The target was a protein from the yeast Meyerozyma, annotated as containing a protein kinase A anchor protein nuclear localisation signal domain. The sequence used may represent only one domain of it.

Target sequence: MNPFTSLAEQYASEEAQNNYRINRNDTQQKLLLENPAVNVDPVLAGTENDKRMSCCIVSRPDNPTKELISSIQHQLQSSISTEIWLTPPENLHMTLLEVAHSRPEKEIESLVHTLKPKMEAINSITVKGPVLKHPLLCFDANAVALSFTSSYPTHTKLRESLYDFVTHHGVDILPRYAGPSAHITIARFKEQLSTEDVKHMLKTIASINKSMPNHEWKITSASLSSGIIWYGQQGTMFQ

The binder was a 69-residue minibinder built around two helices.

Starting sequence: SEEETEEDVKKKMEKRIKYYEKLMEAEEKRKAEGGDAAETAAVKQQAEFDFEFMMEFLQEKLEEVRAKQ

Predicted starting complex, target first:
């Protein structure tokens, strides 16, 4: 069954999309204020090597969106004393469809073989996709991301269409993150934050969201990326 | 049709429950096969939030459909 069909219906309006992300932020803020600790990423901390061979269909932001994100990243880092991991500009991406996560290399190679010849068709679907609007920072204990809303055709409608296309070509997928969020991860944690840093970060996020400029990003293309790509690395990339 | 029936809403609920159960089963299998426990916990936590949020929406829709009877 396509997990994006009901999401595309439930979150068809920008109001519904915005209500979801505000409610999610409220929940995450309560959790972080109750227990002011982040989840340190062991790969970014240097205590583990990333072995997660994966395959994803992604879009990468345009230059104006990268510039907005860079400005936000500097504001975030300036607000706290502990160094956080800021997603490099070349790594910034929005996952349209997670095809496979942390699977044997031969399985990933087989998926790439199947999907690489389909990328022209995937891009024909993607070019009909959303204009992403109304940026808002979203967060949890793992990451900070810039999220967007869209009017029809929505982000979730694009994901529904890509899921249908990929599965009709015999690729069986179960996306782990089949929620309504349209986001680009912009920061992660490579060491623990103090209680004061957590509180300052939350205040800074609220301040940035209050003054967020009006911004739009039109999704026009997709890439098939494979390899060790969890942190937005290009890996082996096809378009 | 322009109007959802009580049966239409219940079918959506059932499909969402089945998807959620498949995802939970897949994550437990990955953990049992040596997957990272913290990553599994993060995926499950997000999936639970999304599932509860969707089910609240569908329950409100069901009540709305019933009230029109």
């Amino acid at each position: 069954m396509n997990p994006f069909t009901s999401l595309a219906e439930q979150y068809a309006s920008e109001e519904a999309q915005n209500n979801y992300r505000i409610n999610r932020n409220d929940t995450q803020q309560k959790l972080l204020l109750e227990n002011p600790a982040v989840n340190v990423d062991p790969v970014l901390a240097g205590t583990e090597n990333d072995k997660r061979m994966s395959c994803c269909i992604v879009s990468r932001p345009d230059n104006p969106t990268k510039e907005l994100i860079s400005s936000i990243q500097h504001q975030l880092q300036s607000s706290i004393s502990t160094e956080i991991w800021l997603t490099p500009p070349e790594n910034l991406h929005m996952t349209l469809l997670e095809v496979a996560h942390s699977r044997p290399e031969k399985e990933i190679e087989s998926l790439v073989h199947t999907l690489k010849p389909k990328m022209e068709a995937i891009n024909s679907i993607t070019v009909k996709g959303p204009v992403l609007k109304h940026p808002l920072l979203c967060f949890d204990a793992n990451a900070v991301a810039l999220s967007f809303t869209s009017s029809y055709p929505t982000h979730t409608k694009l994901r529904e269409s890509l899921y249908d296309f990929v599965t009709h070509h015999g690729v069986d997928i179960l996306p782990r993150y089949a929620g309504p969020s349209a986001h680009i991860t912009i920061a992660r944690f490579k060491e623990q934050l103090s209680t004061e840093d957590v509180k300052h970060m939350l205040k800074t996020i609220a301040s940035i969201n209050k003054s967020m400029p009006n911004h739009e990003w039109k999704i026009t293309s997709a890439s098939l990326s494979s390899g060790i790509i969890w942190y937005g690395q290009q890996g082996t990339m096809f378009q | 049709s322009e109007e959802e029936t009580e049966e239409d809403v219940k079918k959506k609920m059932e499909k969402r429950i089945k998807y959620y159960e498949k995802l939970m089963e897949a994550e437990e299998k990955r953990k049992a096969e040596g997957g990272d426990a913290a990553e599994t916990a993060a995926v499950k936590q997000q999936a639970e939030f999304d599932f509860e949020f969707m089910m609240e929406f569908l329950q409100e829709k069901l009540e709305e459909v019933r009230a029109k009877q």

The site combined the target's N-terminal region, from Met1 to Leu31, with a loop running from Leu174 to Gly179 and nearby residues such as Arg52 and His101. Nothing was tested at the bench: all structures and effects on binding were computed. Each mutant was made from, and compared with, the best design so far, called the reference.

## Mutant 1: positions 22, 49 and 50

After the swaps Lys22 to Met, Phe49 to Asn and Asp50 to His, the binder was predicted to hold the target far more loosely than the reference did. In the starting design, Phe49 on the second helix lay against the target's Tyr20, Arg24 and Thr27, and Asp50 hydrogen-bonded to Tyr20. Lys22, on the first helix, only grazed the target's Leu174.

The mutant could not be placed on the target with confidence, so its contacts were unknown. Losing an aromatic face and a carboxylate around the same tyrosine was a plausible cause, although the swaps were not tested separately.

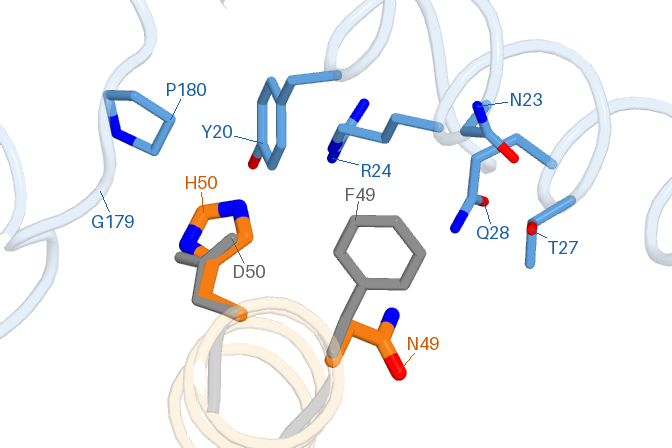
Asp50 to His and Phe49 to Asn, laid onto the earlier design's pose near the target's Tyr20, Arg24 and Thr27, with old side chains gray, new ones orange and target residues blue. Each close-up shows one of several predicted models, with close polar atoms joined by dashes; only those that persist from model to model count as bonds in the text.

## Mutant 2: position 53

The binder was altered by swapping Phe53 to Asn, and its predicted grip tightened greatly. The phenylalanine, on the second helix, had rested against the target's Tyr11, Tyr20 and Asn23. Asn53 gave up that packing, and its backbone hydrogen-bonded to the target's Gln10.

Elsewhere, the binder's Phe57 gained contact with the target's Glu9, Lys61 formed a salt bridge with the same glutamate, and Leu23 met the target's Arg176, while Phe49 lost touch with Thr27. These shifts suggested that the bulky ring had kept the helix from settling into a better position. The mutant became the reference.

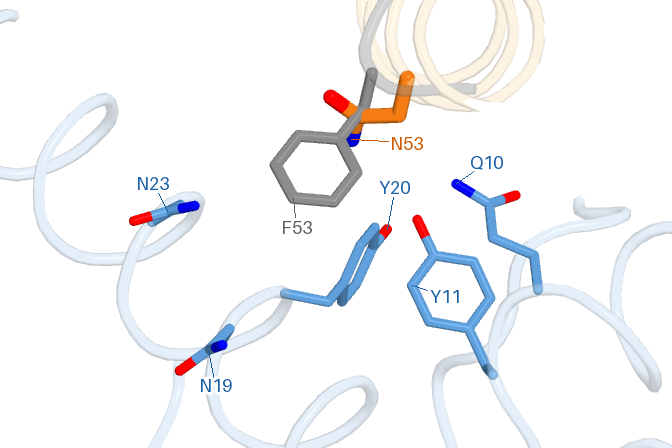
Phe53 to Asn, with the target's Gln10, Tyr11, Tyr20 and Asn23.

## Mutant 3: position 28

The Glu28 to Leu mutant showed essentially unchanged binding in the prediction. Neither side chain at this first-helix position made steady contact with the target, so the added hydrophobic surface had no partner there. The swap was not kept.

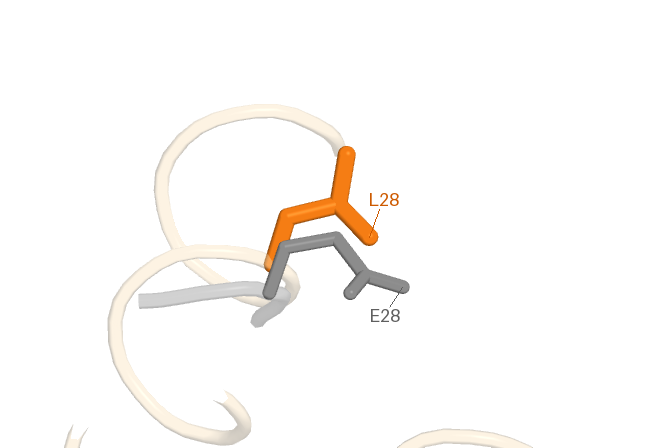
Glu28 to Leu, with no target residue near enough to draw.

## Mutant 4: position 4

With Glu4 changed to Asp, the binder was expected to hold on about as tightly as the reference. This residue sat in the binder's N-terminal loop, close to the like charge of the target's Glu9. Aspartate shortened the side chain but left a negative charge nearby, and Glu4 was retained.

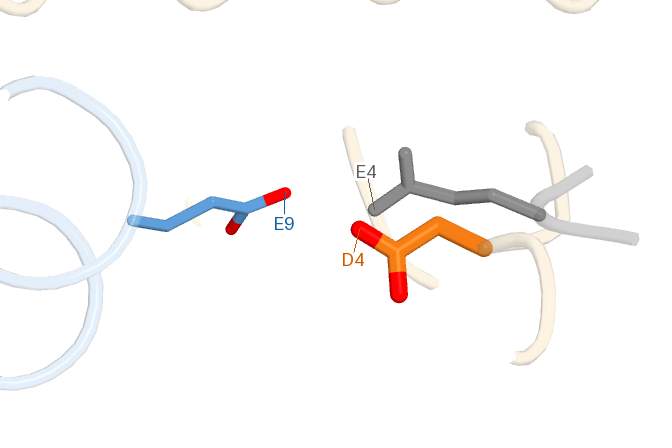
Glu4 to Asp, beside the target's Glu9.

## Mutant 5: positions 15, 16 and 38

Swapping Lys15 to Glu, Arg16 to Trp and Ala38 to Asn tightened the modelled grip. Arg16, on the first helix, had hydrogen-bonded to the backbone of the target's Pro3 and Ala178. Trp16 instead packed against Met1, Pro3, Ser6, Leu7 and Ala178, a largely nonpolar patch well suited to a broad indole ring.

Glu15 rested on the target's Met1, which the lysine had only brushed, and position 38 made no steady contact before or after. The tryptophan was the likeliest source of the gain, but it was not tested alone. All three swaps passed into the new reference.

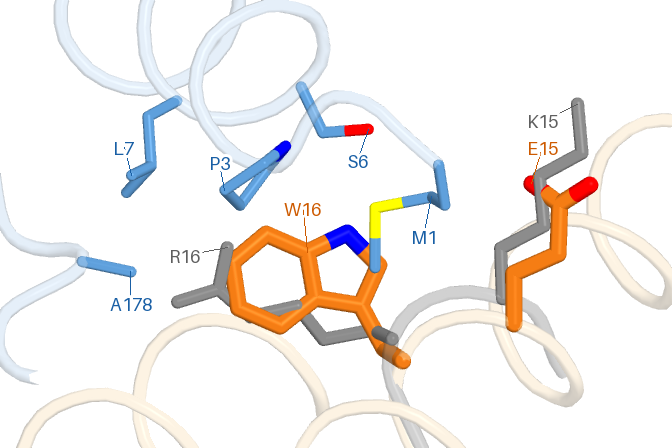
Arg16 to Trp and Lys15 to Glu, with the target's Met1, Pro3, Ser6, Leu7 and Ala178.

## Mutant 6: positions 15, 23 and 39

The mutant combining Glu15 to Arg, Leu23 to Ile and Glu39 to Asp showed poorer predicted binding. Glu39, on the second helix, had formed salt bridges with the target's Arg52 and Arg176 and a hydrogen bond with His101. Aspartate carried the same charge but, being one methylene shorter, made only glancing contact with them.

Arg15 still lay on the target's Met1, Ile23 packed against Leu174 instead of Arg176, and the binder's Trp16 gained a hydrogen bond to Ser6. The lost reach at position 39 seemed the best explanation, though the other swaps may have contributed. The reference stood.

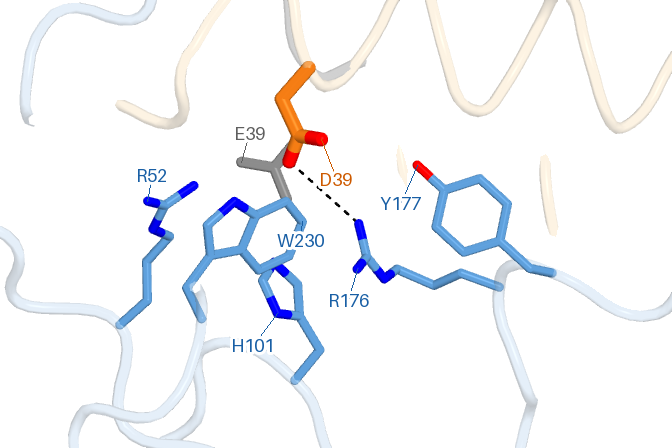
Glu39 to Asp, with the target's Arg52, His101, Arg176 and Trp230.

## Mutant 7: position 42

After the swap of Ala42 to Ser, the computed hold was about as tight as that of the reference. On the second helix, a faint contact with the target's Asn142 became a hydrogen bond, and the binder's Trp16 also bonded to the target's Ser6. Such bonds may do little more than replace bonds to water. Alanine stayed.

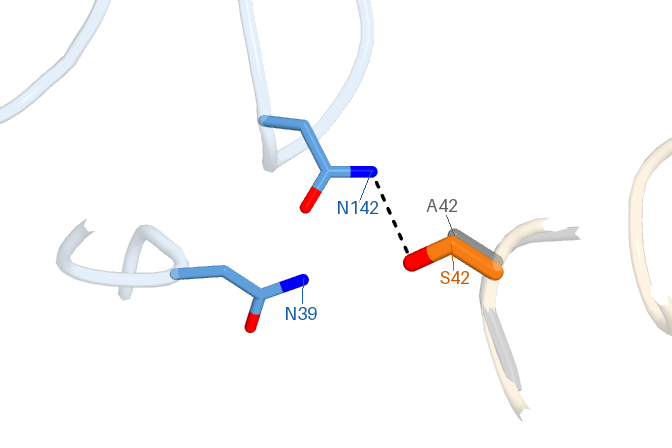
Ala42 to Ser, with the target's Asn39 and Asn142.

## Mutant 8: position 68

Changing Lys68 to Arg left the predicted grip as it was. Both residues were positively charged, and neither engaged the target steadily from the end of the second helix. The swap was set aside.

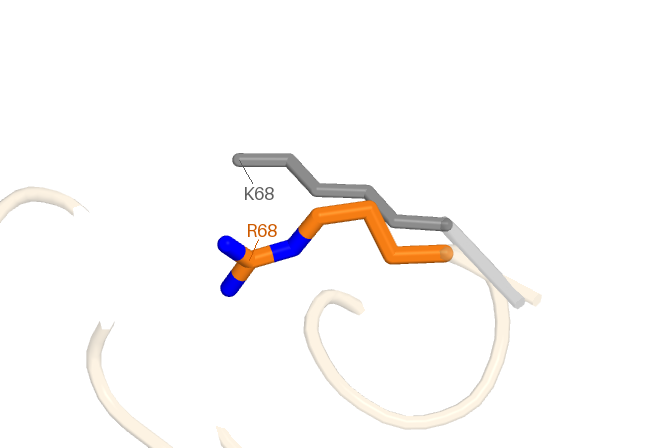
Lys68 to Arg, with no target residue within drawing range.

## Mutant 9: positions 16, 43 and 53

The mutant carrying Trp16 to Tyr, Val43 to Phe and Asn53 to Glu was predicted to bind less well. The smaller ring of Tyr16 still covered the target's Met1 and Pro3 but no longer packed on Ser6, Leu7 or Ala178. Val43, on the second helix, had fitted against the target's Arg176 and Tyr177, whereas the larger Phe43 kept only Arg176.

Glu53 preserved the backbone hydrogen bond to the target's Gln10. Reduced packing at positions 16 and 43 probably mattered, but the cost could not be divided among the swaps. None was kept.

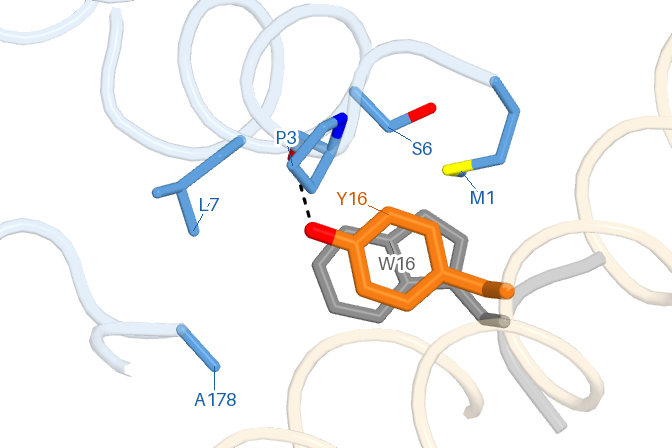
Trp16 to Tyr, with the target's Met1, Pro3, Ser6, Leu7 and Ala178.

## Mutant 10: position 64

With Glu64 swapped to Ala, the binder was modelled as holding on about as firmly as the reference. This second-helix position had no steady partner on the target with or without its charge. Glu64 remained.

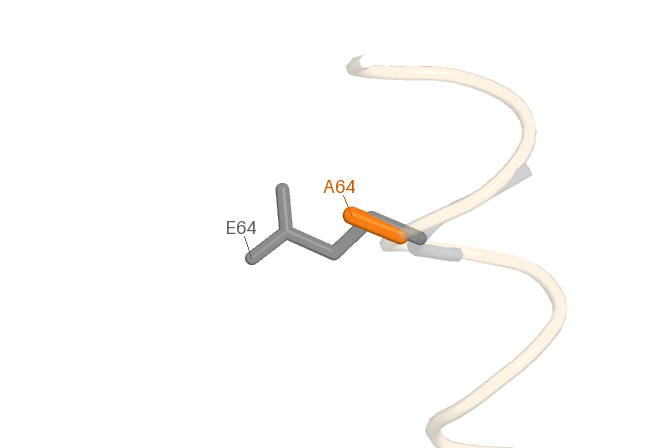
Glu64 to Ala, with no target residue close enough to show.

## Mutant 11: positions 15, 16 and 53

The binder was altered by Glu15 to Ala, Trp16 to Thr and Asn53 to Ser, and its predicted grip loosened greatly. Thr16 made no steady contact with the patch that tryptophan had covered. The binder's Tyr19 also lost its packing on the target's Ala178, and Phe49 came away from Arg24.

Ala15 still touched the target's Met1, and Ser53 hydrogen-bonded to Gln10 in place of the earlier backbone bond. Together with mutant 9, this suggested that nonpolar coverage at position 16 mattered, although both mutants also changed position 53. The reference was unchanged.

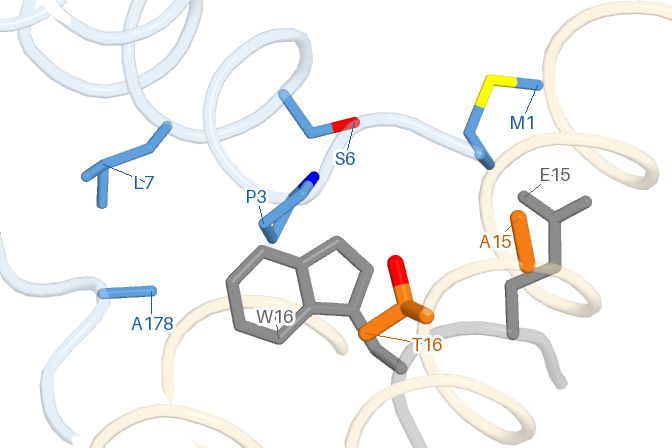
Trp16 to Thr and Glu15 to Ala, with the target's Met1, Pro3, Ser6, Leu7 and Ala178.

## Mutant 12: position 11

The Lys11 to Gln mutant showed much the same computed binding. The swap removed a charge from the first helix, but neither residue steadily touched the target. It was not carried forward.

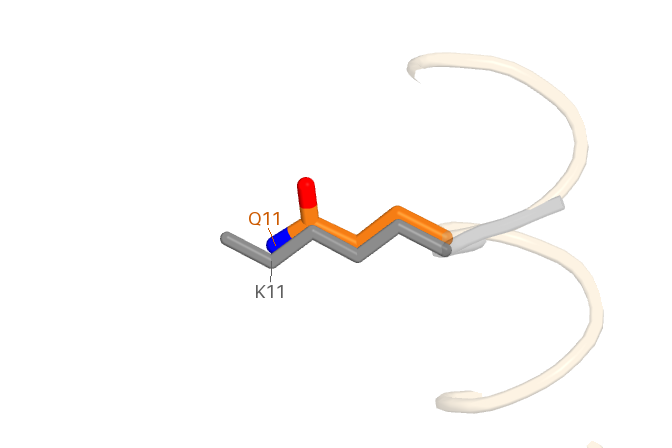
Lys11 to Gln, with no target residue near enough to appear.

## Mutant 13: positions 2, 26 and 44

After Glu2 to Asp, Ala26 to Ser and Lys44 to Ile, the expected hold was about equal to the reference's. Position 2, in the N-terminal loop, and position 44, on the second helix, remained without steady partners. Ser26, on the first helix, merely grazed the target's Leu174, as alanine had. The swaps were dropped.

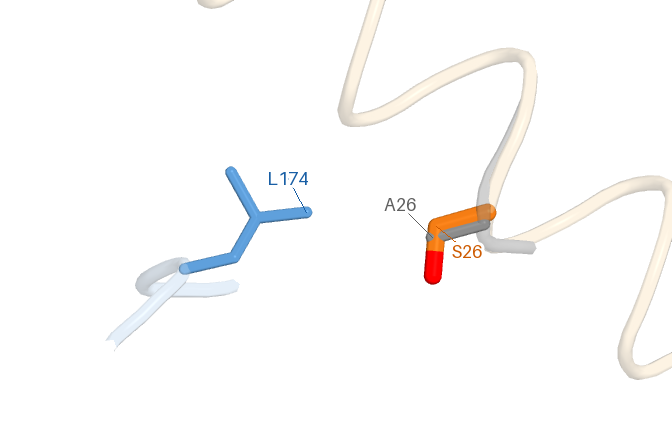
Ala26 to Ser, beside the target's Leu174.

## Mutant 14: position 24

Swapping Met24 to Ile kept the modelled grip as it was. One hydrophobic residue replaced another on the first helix, and neither made lasting contact with the target. Methionine was retained.

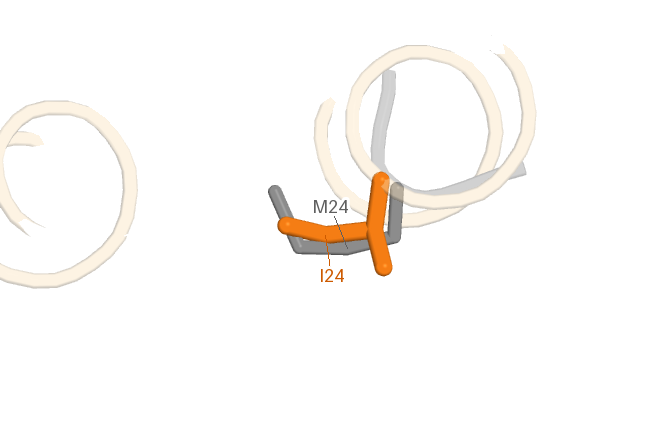
Met24 to Ile, with no target residue in drawing range.

## Mutant 15: position 35

The Gly35 to Ala mutant showed no real change in predicted binding. The added methyl group, in the loop between the binder's helices, found no steady contact with the target. Glycine stayed.

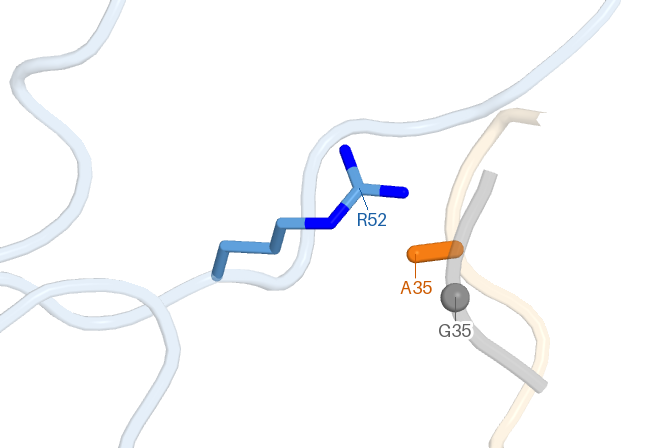
Gly35 to Ala, with the target's Arg52.

## Mutant 16: position 48

With Glu48 changed to Leu, the binder was expected to hold on about as well as the reference. Although next to Phe49 on the second helix, neither residue engaged the target steadily, as often happens when a helical turn points neighbors in different directions. The swap was not adopted.

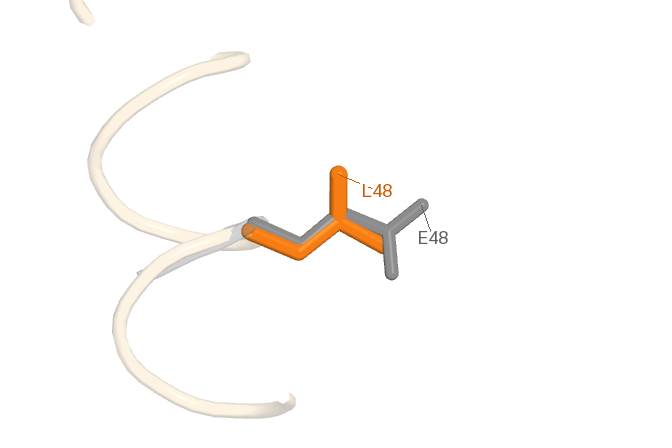
Glu48 to Leu, with no target residue close enough to draw.

## Mutant 17: position 4

Glu4 to Asp, now made in the reference containing Trp16, again left the predicted grip about the same. The aspartate remained near the like charge of the target's Glu9. The backbone of the binder's Ser1 gained a hydrogen bond to Glu9, and Arg30 packed on the target's His101, without evident benefit. Glu4 was kept.

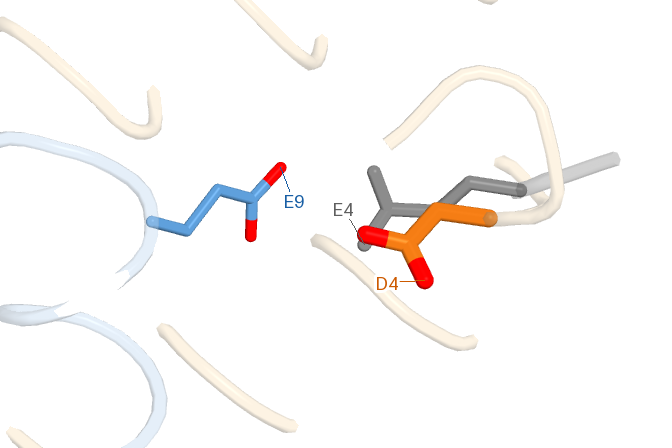
Glu4 to Asp, next to the target's Glu9.

## The resulting design

The best design overall was mutant 5, which carried Lys15 to Glu, Arg16 to Trp, Ala38 to Asn and Phe53 to Asn. It was predicted to bind far better than the starting design, and its interface was modelled with confidence.

Final sequence: SEEETEEDVKKKMEEWIKYYEKLMEAEEKRKAEGGDANETAAVKQQAEFDFENMMEFLQEKLEEVRAKQ

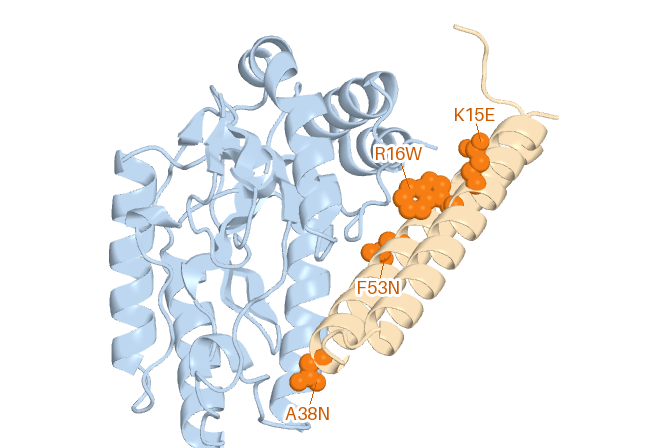
The whole final complex, with the target pale blue, the binder pale orange and the side chains that differ from the start as orange spheres.

## What the target asked of a binder

On the binder's first helix, the predictions favored a broad aromatic residue, tryptophan, at position 16, covering the target's Met1, Pro3, Ser6, Leu7 and Ala178. Beside it, Tyr19 packed on the target's Met1, Leu174 and Ala178 and hydrogen-bonded to the backbone of Pro175.

On the second helix, they favored a long acidic side chain at position 39 for the target's Arg52, His101 and Arg176, and a compact hydrophobic one at 43 against Arg176 and Tyr177. The aromatic Phe49 and the polar Gln46 and Asp50 gathered around the target's Tyr20. The clearest preference, shown by a single swap, was for the small, polar asparagine over phenylalanine at 53. The binder's Met54 and Phe57 packed on the target's N-terminal helix, while Lys12 and Lys61 paired with its Glu9, though these four were never varied.

The predictions argued against a bulky ring at position 53 and, on the less direct evidence of combined swaps, against shrinking Trp16, shortening Glu39, enlarging Val43 or replacing Phe49 and Asp50 together. Swaps confined to the rim or to positions away from the target made little predicted difference.